The target is L-2-amino-thiazoline-4-carboxylic acid hydrolase from Eubacteriales.

Target sequence: MNRGRKIALSEEQIQRAEKAKEKILADMISEQEQRLSPTQFKTAQTGILPRLAWYLALTEHGASSEEALKQIWEDLIGSVGAKKRFASFCGSIPGGFSLFRKIFYQALQSDLWDNQFYQNDSQGLCFHTTRCLYKDLADYYHCPEVAVLFCKVDHVMFDNLKHIRFERSQTLGEGGSLCDFHYYKQ

Starting minibinder: MQLQFSLEFLLEIKRELKKLKARVERKIAELDRSSSSSSSRRRRRRGGGSRSRRDARRLLRRLRRMRRKIDDMLELVDDMIRGNSPAN

In silico complex, binder last:
């Protein structure tokens, strides 16, 4: 469904925003290559900075924050399809939580986050995230409202799984003191 | 949380899916042997064997559906691995 893709910019405004995005992104990449670890930079370059740059470019060239956030959101939900399919697969089969837990625990051993696990067993994967590169870079470029979207897209992937229950009451990107991730077998 | 589907991560998913598939295939083979044995056919005639065979057939259909889901997921993962491969 394409109903949420409308934006109130002319083709010329969009073209100027696209050109501005290229410049903004190039500057961001040059700056962050000097600051981030190789692992952090790889994700920033492909998954974070392009969205921050596009948000800034859109708002610089006539979009309201709301319109720009809608464009970033549509891009985000389009980009998590494979992750959603994997989560849905794990949630749809017997023994799927065990597979989900093993894979996600391994992926979470990354300097993209600081995670403190307090459950990692057959019944649950539960942890606090106290530092998140997505939030940090959004703040660095004064786009904290974009960080909210990075947090919210987790619900697109995890809310409606048959045999996995996802719960979270706060996130760093939404103004919380930490992210309190809970995934339970159900 | 935007987990990056790097090549290394995709290869780990593939490895785990293959392990799961092997377990499912072993269970399917066990049920196929049970349903085709002469003792299974003899029990079919006693009513209790009929109910037991229906349960086994139902489980077998579930396992085959699960195998198809695993195969579909392996195809998706393989597509993503190919998309991450450097150009020649």
């Amino acid at each position: 469904m394409n109903r949420g893709r409308k934006i109130a910019l002319s083709e010329e405004q969009i073209q100027r925003a696209e050109k501005a995005k290229e410049k903004i992104l190039a500057d961001m990449i040059s700056e962050q290559e000097q600051r981030l670890s190789p692992t952090q930079f790889k994700t920033a370059q492909t998954g974070i900075l392009p969205r921050l740059a596009w948000y800034l470019a859109l708002t610089e060239h006539g979009a309201s924050s709301e319109e720009a956030l809608k464009q970033i959101w549509e891009d985000l939900i389009g980009s998590v399809g494979a992750k959603k399919r994997f989560a849905s697969f794990c949630g749809s089969i017997p023994g799927g939580f065990s597979l989900f837990r093993k894979i996600f625990y391994q992926a979470l051993q990354s300097d993209l986050w600081d995670n403190q696990f307090y459950q990692n067993d057959s019944q649950g994967l539960c942890f606090h995230t106290t530092r998140c590169l997505y939030k940090d870079l959004a703040d660095y470029y004064h786009c904290p409202e974009v960080a909210v979207l990075f947090c919210k897209v987790d619900h697109v992937m995890f809310d409606n799984l048959k045999h996995i229950r996802f719960e979270r009451s706060q996130t760093l990107g939404e103004g919380g003191s930490l992210c309190d991730f809970h995934y339970y077998k159900q | 949380m935007q987990l990056q589907f790097s090549l290394e991560f995709l290869l780990e998913i593939k490895r785990e899916l293959k392990k799961l598939k092997a377990r499912v295939e072993r269970k399917i083979a066990e049920l196929d042997r049970s349903s085709s044995s002469s003792s299974s056919r003899r029990r079919r005639r006693r009513g209790g064997g009929s109910r037991s065979r229906r349960d086994a057939r139902r489980l077998l259909r579930r396992l085959r559906r699960m195998r198809r889901k695993i195969d579909d997921m392996l195809e998706l993962v393989d597509d993503m691995i190919r998309g991450n491969s450097p150009a020649n």

All structures and binding changes described here were predicted by computer, not measured.

## Round 1: I13A/K69V

I13A/K69V was predicted to be very harmful. In the binder's first helix, Ala13 still touched target Phe86 and Ile103, but with much less hydrophobic surface to offer than isoleucine. In the third helix, Val69 met target Phe89, as lysine had. Binder Glu16 also lost its salt bridge to target Lys102. Either shortened side chain may have loosened the fit, and the starting design remained the baseline.

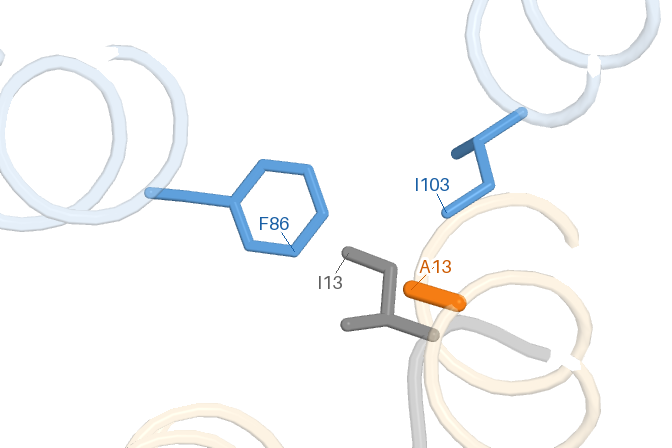
I13A beside target Phe86 and Ile103, with the old side chain in gray, the new one in orange and target residues in blue. Each close-up shows one of several predicted models, with close polar atoms joined by dashes; the text follows the consensus of the predictions, so the two can differ.

## Round 2: M66F/D72E

The prediction for M66F/D72E, both in the third helix, was harmful. Phe66 kept methionine's contact with target Ile93 and added Phe89, while Glu72 gave up aspartate's faint contact with target Arg85. A rigid ring may fit here less well than flexible methionine, but the contacts offered no clear explanation.

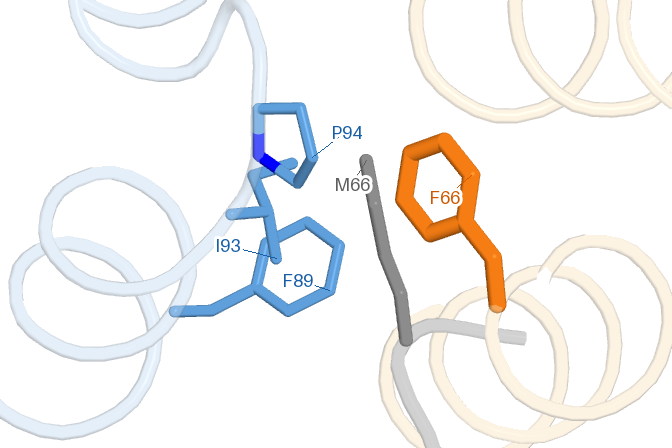
M66F with target Phe89, Ile93 and Pro94.

## Round 3: Q4H/K69E

Q4H/K69E was also predicted to be harmful. In the binder's N-terminal loop, Gln4 had only grazed target Thr43 and Thr46, and His4 grazed Thr43 alone. Glu69 stayed against target Phe89, while binder Met73 lost target Phe86. Placing a carboxylate beside an aromatic face seemed the likelier cost, although the pairing left this unproven.

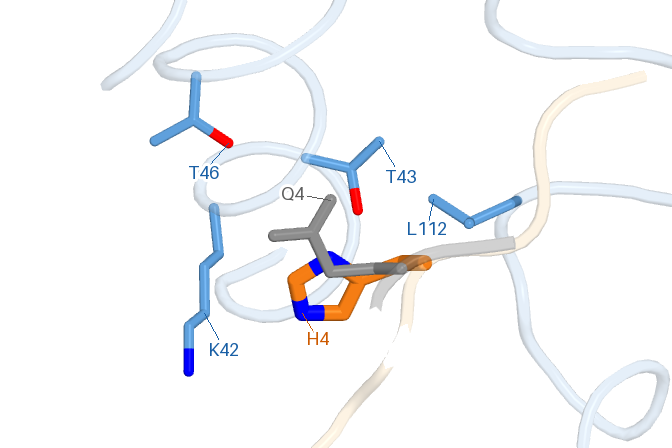
Q4H near target Lys42, Thr43, Thr46 and Leu112.

## Round 4: Q2E/F5I

Together, the loop substitutions Q2E/F5I were predicted to be harmful. Glu2 kept the backbone hydrogen bond to target Tyr134, traded target Val153 for Val80 and formed salt bridges with target Arg51 and Lys83. Ile5 retained target Lys83 but lost Ala82, which phenylalanine had reached. The new charge pairs may not have repaid the lost packing or the cost of stripping water from glutamate.

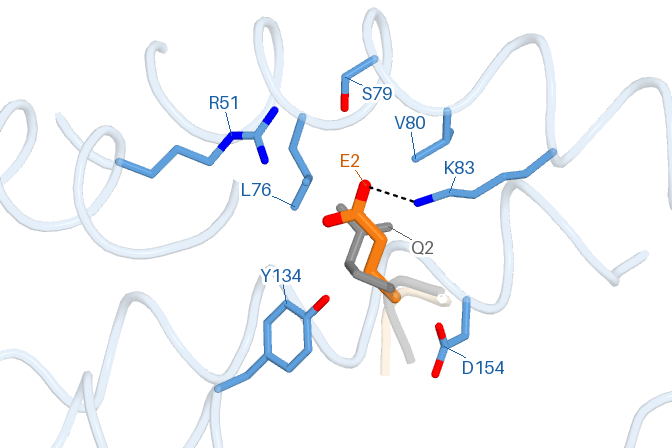
Q2E among target Arg51, Val80, Lys83 and Tyr134.

## Round 5: Q2M/L76F

Q2M/L76F was predicted to be helpful and became the baseline. Met2 preserved glutamine's contacts with target Tyr134 and Val153, including the backbone hydrogen bond, and added target Leu76 and Val80. On the binder's third helix, Phe76 extended leucine's contact with target Arg85 to Ala82. Both substitutions plausibly covered more nonpolar surface, so neither could take sole credit.

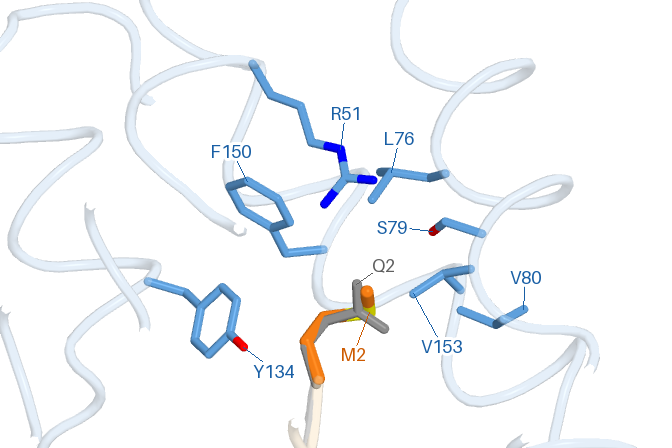
Q2M with target Leu76, Val80, Tyr134 and Val153.

## Round 6: I13M/K69E

Against the new baseline, I13M/K69E was predicted to be harmful. Met13 lay against target Phe86 and Ile103, just as isoleucine had. Glu69 kept target Phe89 but could not donate the hydrogen bond that Lys69 made to the target's Ser92 backbone in this baseline. Suspicion fell on K69E, which had also featured in round 3.

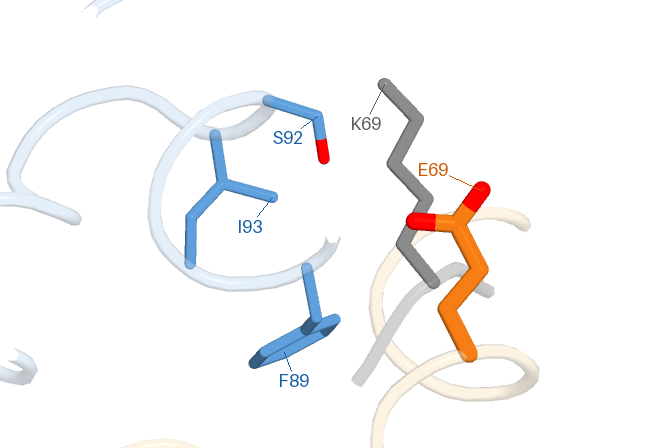
K69E beside target Phe89, Ser92 and Ile93.

## Round 7: M66I/M73L

Replacing two third-helix methionines through M66I/M73L was predicted to be very harmful. Ile66 only brushed target Ile93, where methionine had packed, while Leu73 retained target Arg85, Phe86 and Phe89. Binder Met2 lost target Val80, and binder Lys69 lost its hydrogen bond. Branched side chains may lack the reach and flexibility to follow this surface.

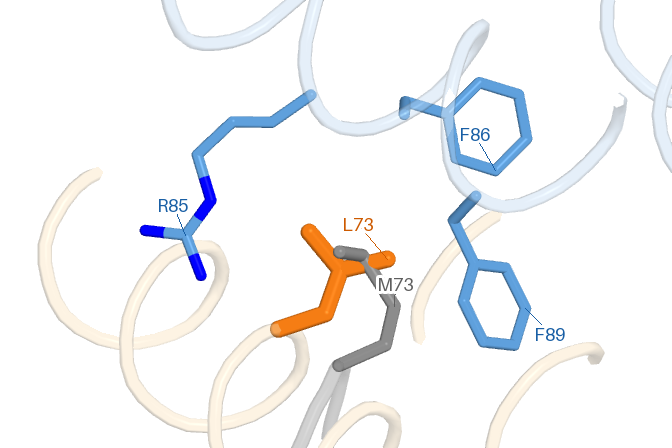
M73L against target Arg85, Phe86 and Phe89.

## Round 8: E12F/I13M

E12F/I13M was predicted to be harmless, with no real gain, so the baseline stayed. In the first helix, Phe12 added target Lys102 and Ile103 to glutamate's contact with Gln106, and Met13 again kept target Phe86 and Ile103. Methionine thus appeared tolerable at position 13, unless Phe12 masked a cost. Binder Lys69 lost its hydrogen bond here too, suggesting that the bond was dispensable.

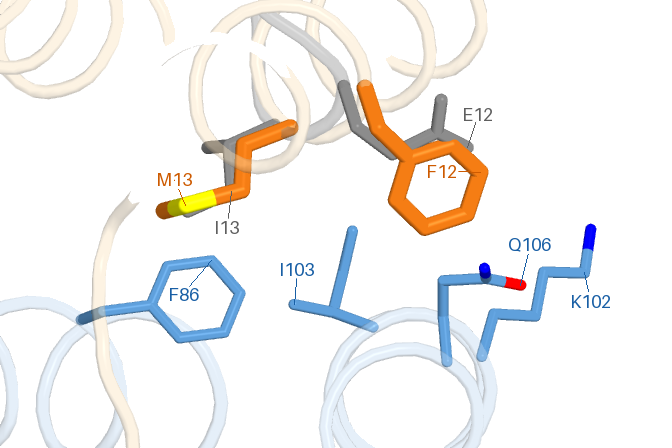
E12F and I13M with target Phe86, Lys102, Ile103 and Gln106.

## Round 9: E12D/E16P

The first-helix pair E12D/E16P came out as harmful in the prediction. The shorter Asp12 scarcely reached target Gln106. Pro16 kept target Leu99 and touched Ile103, but lost both the packing and the salt bridge that glutamate had made with target Lys102. Proline also lacks the backbone NH that a helix relies on, which may have added to the cost.

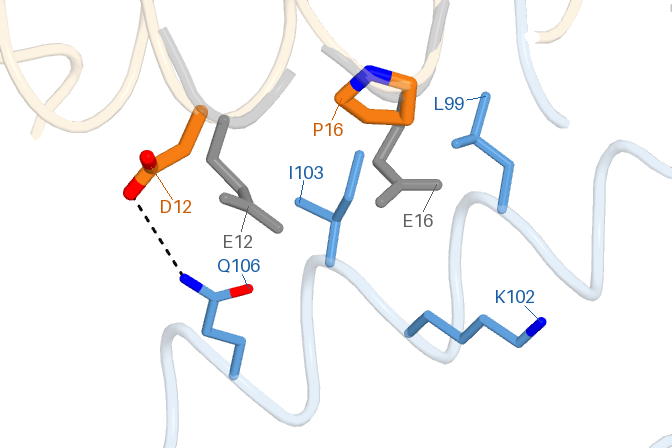
E12D and E16P near target Leu99, Lys102, Ile103 and Gln106.

## Round 10: M1Y/I13Q

M1Y/I13Q was predicted to be strongly harmful. Binder Met1 had nestled among target Leu108, Trp113, Phe127 and Phe181, with a backbone hydrogen bond to target Asp154. Tyr1 lost that cluster and the bond, lying instead against target Cys132, Tyr134, Phe150 and Asp154. Gln13 brought a polar amide to target Phe86 and Ile103. Both changes probably weakened hydrophobic anchoring.

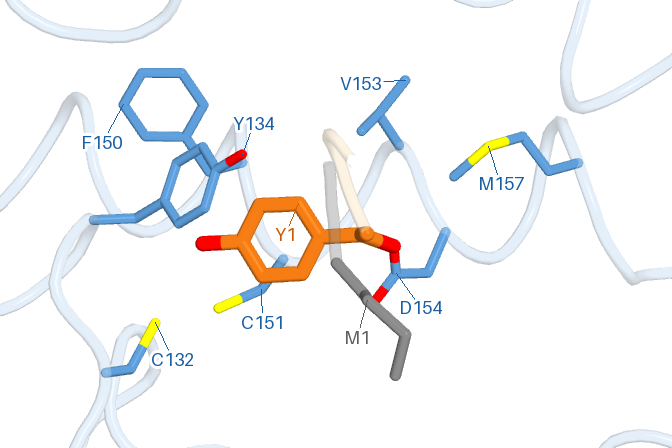
M1Y with target Cys132, Tyr134, Phe150 and Asp154.

## Round 11: M2D/K69I

A large harmful effect was predicted for M2D/K69I. Asp2 held on to target Tyr134 and formed a salt bridge with target Lys83, but abandoned target Leu76, Val80 and Val153. Ile69 kept target Phe89 without the hydrogen bond to Ser92. As in round 4, an acid at position 2 gained a charge partner in a design that fared worse, though the second substitution could have been responsible.

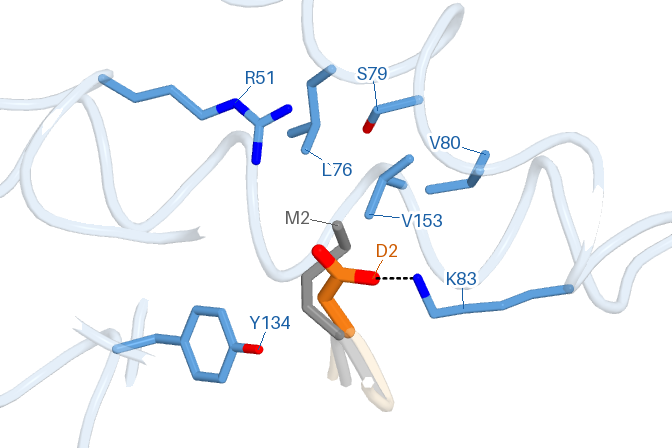
M2D near target Leu76, Val80, Lys83, Tyr134 and Val153.

## Round 12: L3R/L20F

L3R/L20F was predicted to be harmful. Arg3 kept the backbone hydrogen bond to target Lys83 but lost leucine's packing with target Lys83, Phe104, Ala107 and Trp113. Nearby, binder Met1 lost target Trp113 and its bond to Asp154, and binder Met2 lost target Val80. In the first helix, Phe20 firmed up a marginal contact with target Ile93, apparently too little to offset a charged residue unsettling the loop.

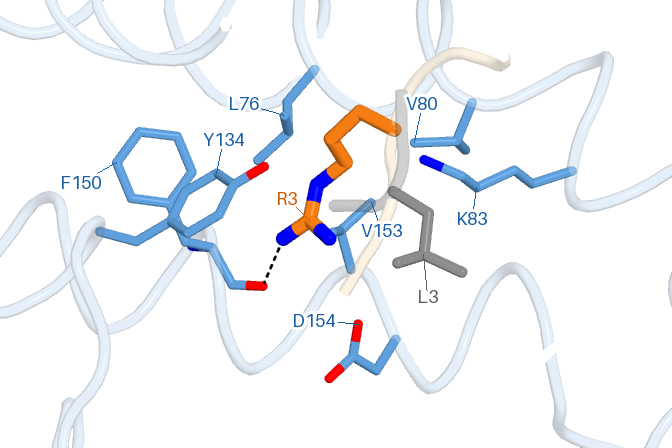
L3R with target Val80, Lys83, Tyr134 and Asp154.

## Round 13: M2N/F9R

The predicted effect of M2N/F9R was harmless, leaving the baseline in place. Asn2 lost target Leu76, Val80 and Val153, but kept Tyr134 and hydrogen-bonded to target Lys83. In the first helix, Arg9 retained target Ile103 and Ala107 and added Gln106, presumably helped by its long aliphatic stem. Binder Phe5 gained target Phe86, and binder Glu12 gained target Ile103, so gains may have balanced losses.

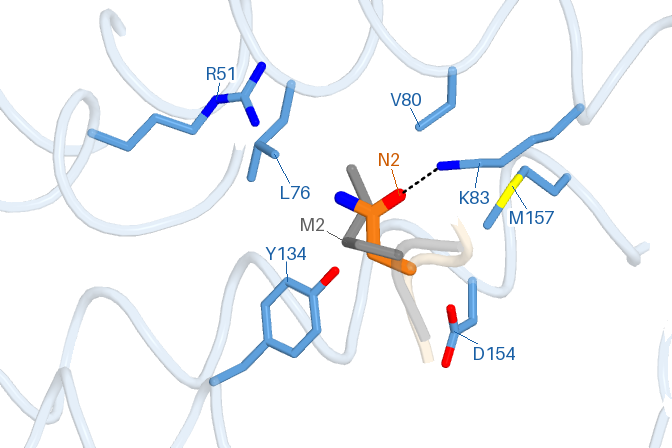
M2N among target Leu76, Val80, Lys83 and Tyr134.

## Round 14: S6E/I13K

S6E/I13K was predicted to be very harmful. The variant could not be placed on the target with confidence, so its contacts were unknown. In the binder's loop, Ser6 had only skimmed target Lys42, whereas Ile13 had rested on target Phe86 and Ile103. A charge at that hydrophobic patch was the more plausible cause.

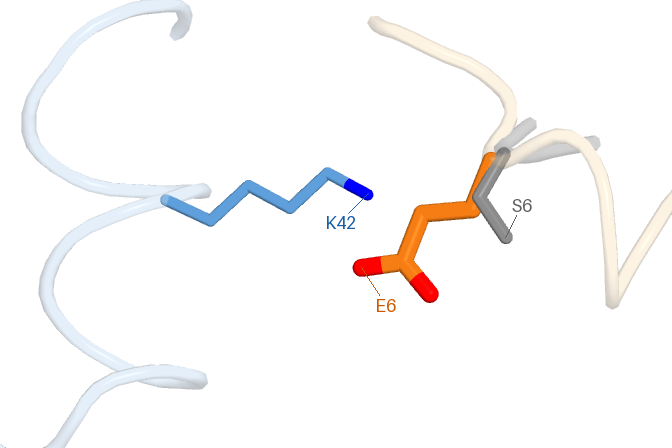
S6E near target Lys42, with the variant laid onto the baseline's pose.

## Round 15: L3V/F9L

L3V/F9L was predicted to be helpful, and both substitutions were kept. Val3 preserved the backbone hydrogen bond to target Lys83 and all of leucine's packing partners, and added target Leu108. Leu9 kept target Ile103 and Ala107 and added Gln106. As in round 13, binder Phe5 reached target Phe86 and binder Glu12 reached target Ile103, while binder Lys69 lost its hydrogen bond. Smaller hydrophobic side chains may have let the loop and helix settle more snugly.

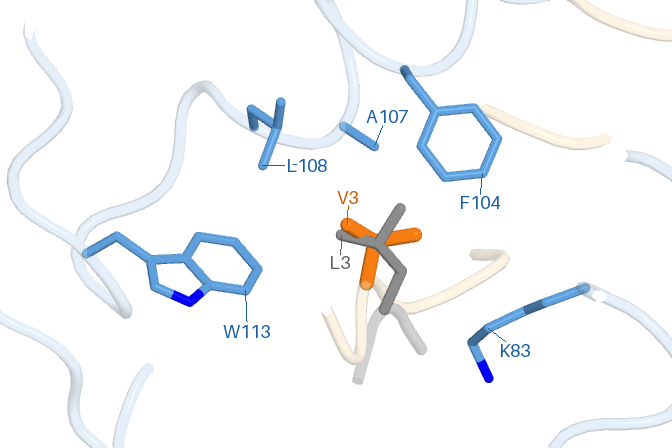
L3V with target Lys83, Phe104, Ala107, Leu108 and Trp113.

## The resulting design

The best design carried Q2M/L3V/F9L/L76F. It was predicted to bind far better than the starting design, with a confidently modelled interface.

Final sequence: MMVQFSLELLLEIKRELKKLKARVERKIAELDRSSSSSSSRRRRRRGGGSRSRRDARRLLRRLRRMRRKIDDMLEFVDDMIRGNSPAN

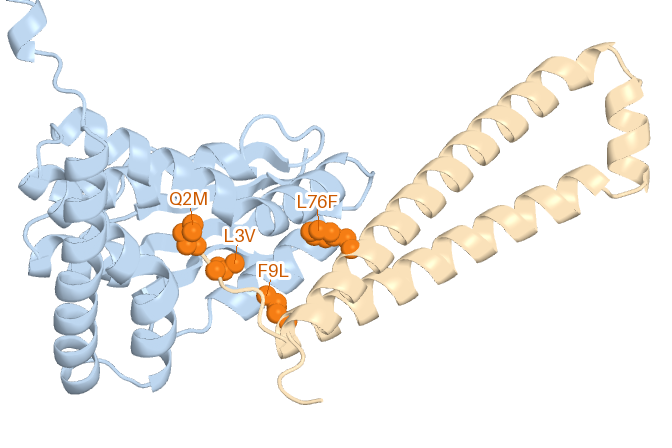
The whole final complex, with the target in pale blue, the binder in pale orange and the side chains that differ from the start as orange spheres.

Because substitutions came in pairs, the preferences at single positions remain inferences. The predictions favored a hydrophobic N-terminal loop on the binder, secured by backbone hydrogen bonds to target Asp154, Tyr134 and Lys83. That meant methionine at position 1 for target Leu108, Phe127 and Phe181, a compact aliphatic residue at 3 for target Phe104 and Trp113, and phenylalanine at 5. Position 2 did best with methionine, although neutral asparagine appeared tolerable.

On the first helix, they favored leucine at 9, isoleucine or perhaps methionine at 13 for target Phe86 and Ile103, and glutamate at 16 for target Lys102. On the third, they favored Met66, Lys69 and Met73 along target Ile93, Phe89 and Phe86, with Phe76 over target Ala82 and Arg85.

The changes to avoid, on these predictions, were tyrosine at binder position 1, acids at 2, arginine at 3, small or polar residues at 13, proline at 16, and the replacements tried at 66, 69 and 73. Overall, well-fitted hydrophobic packing was favored over added salt bridges.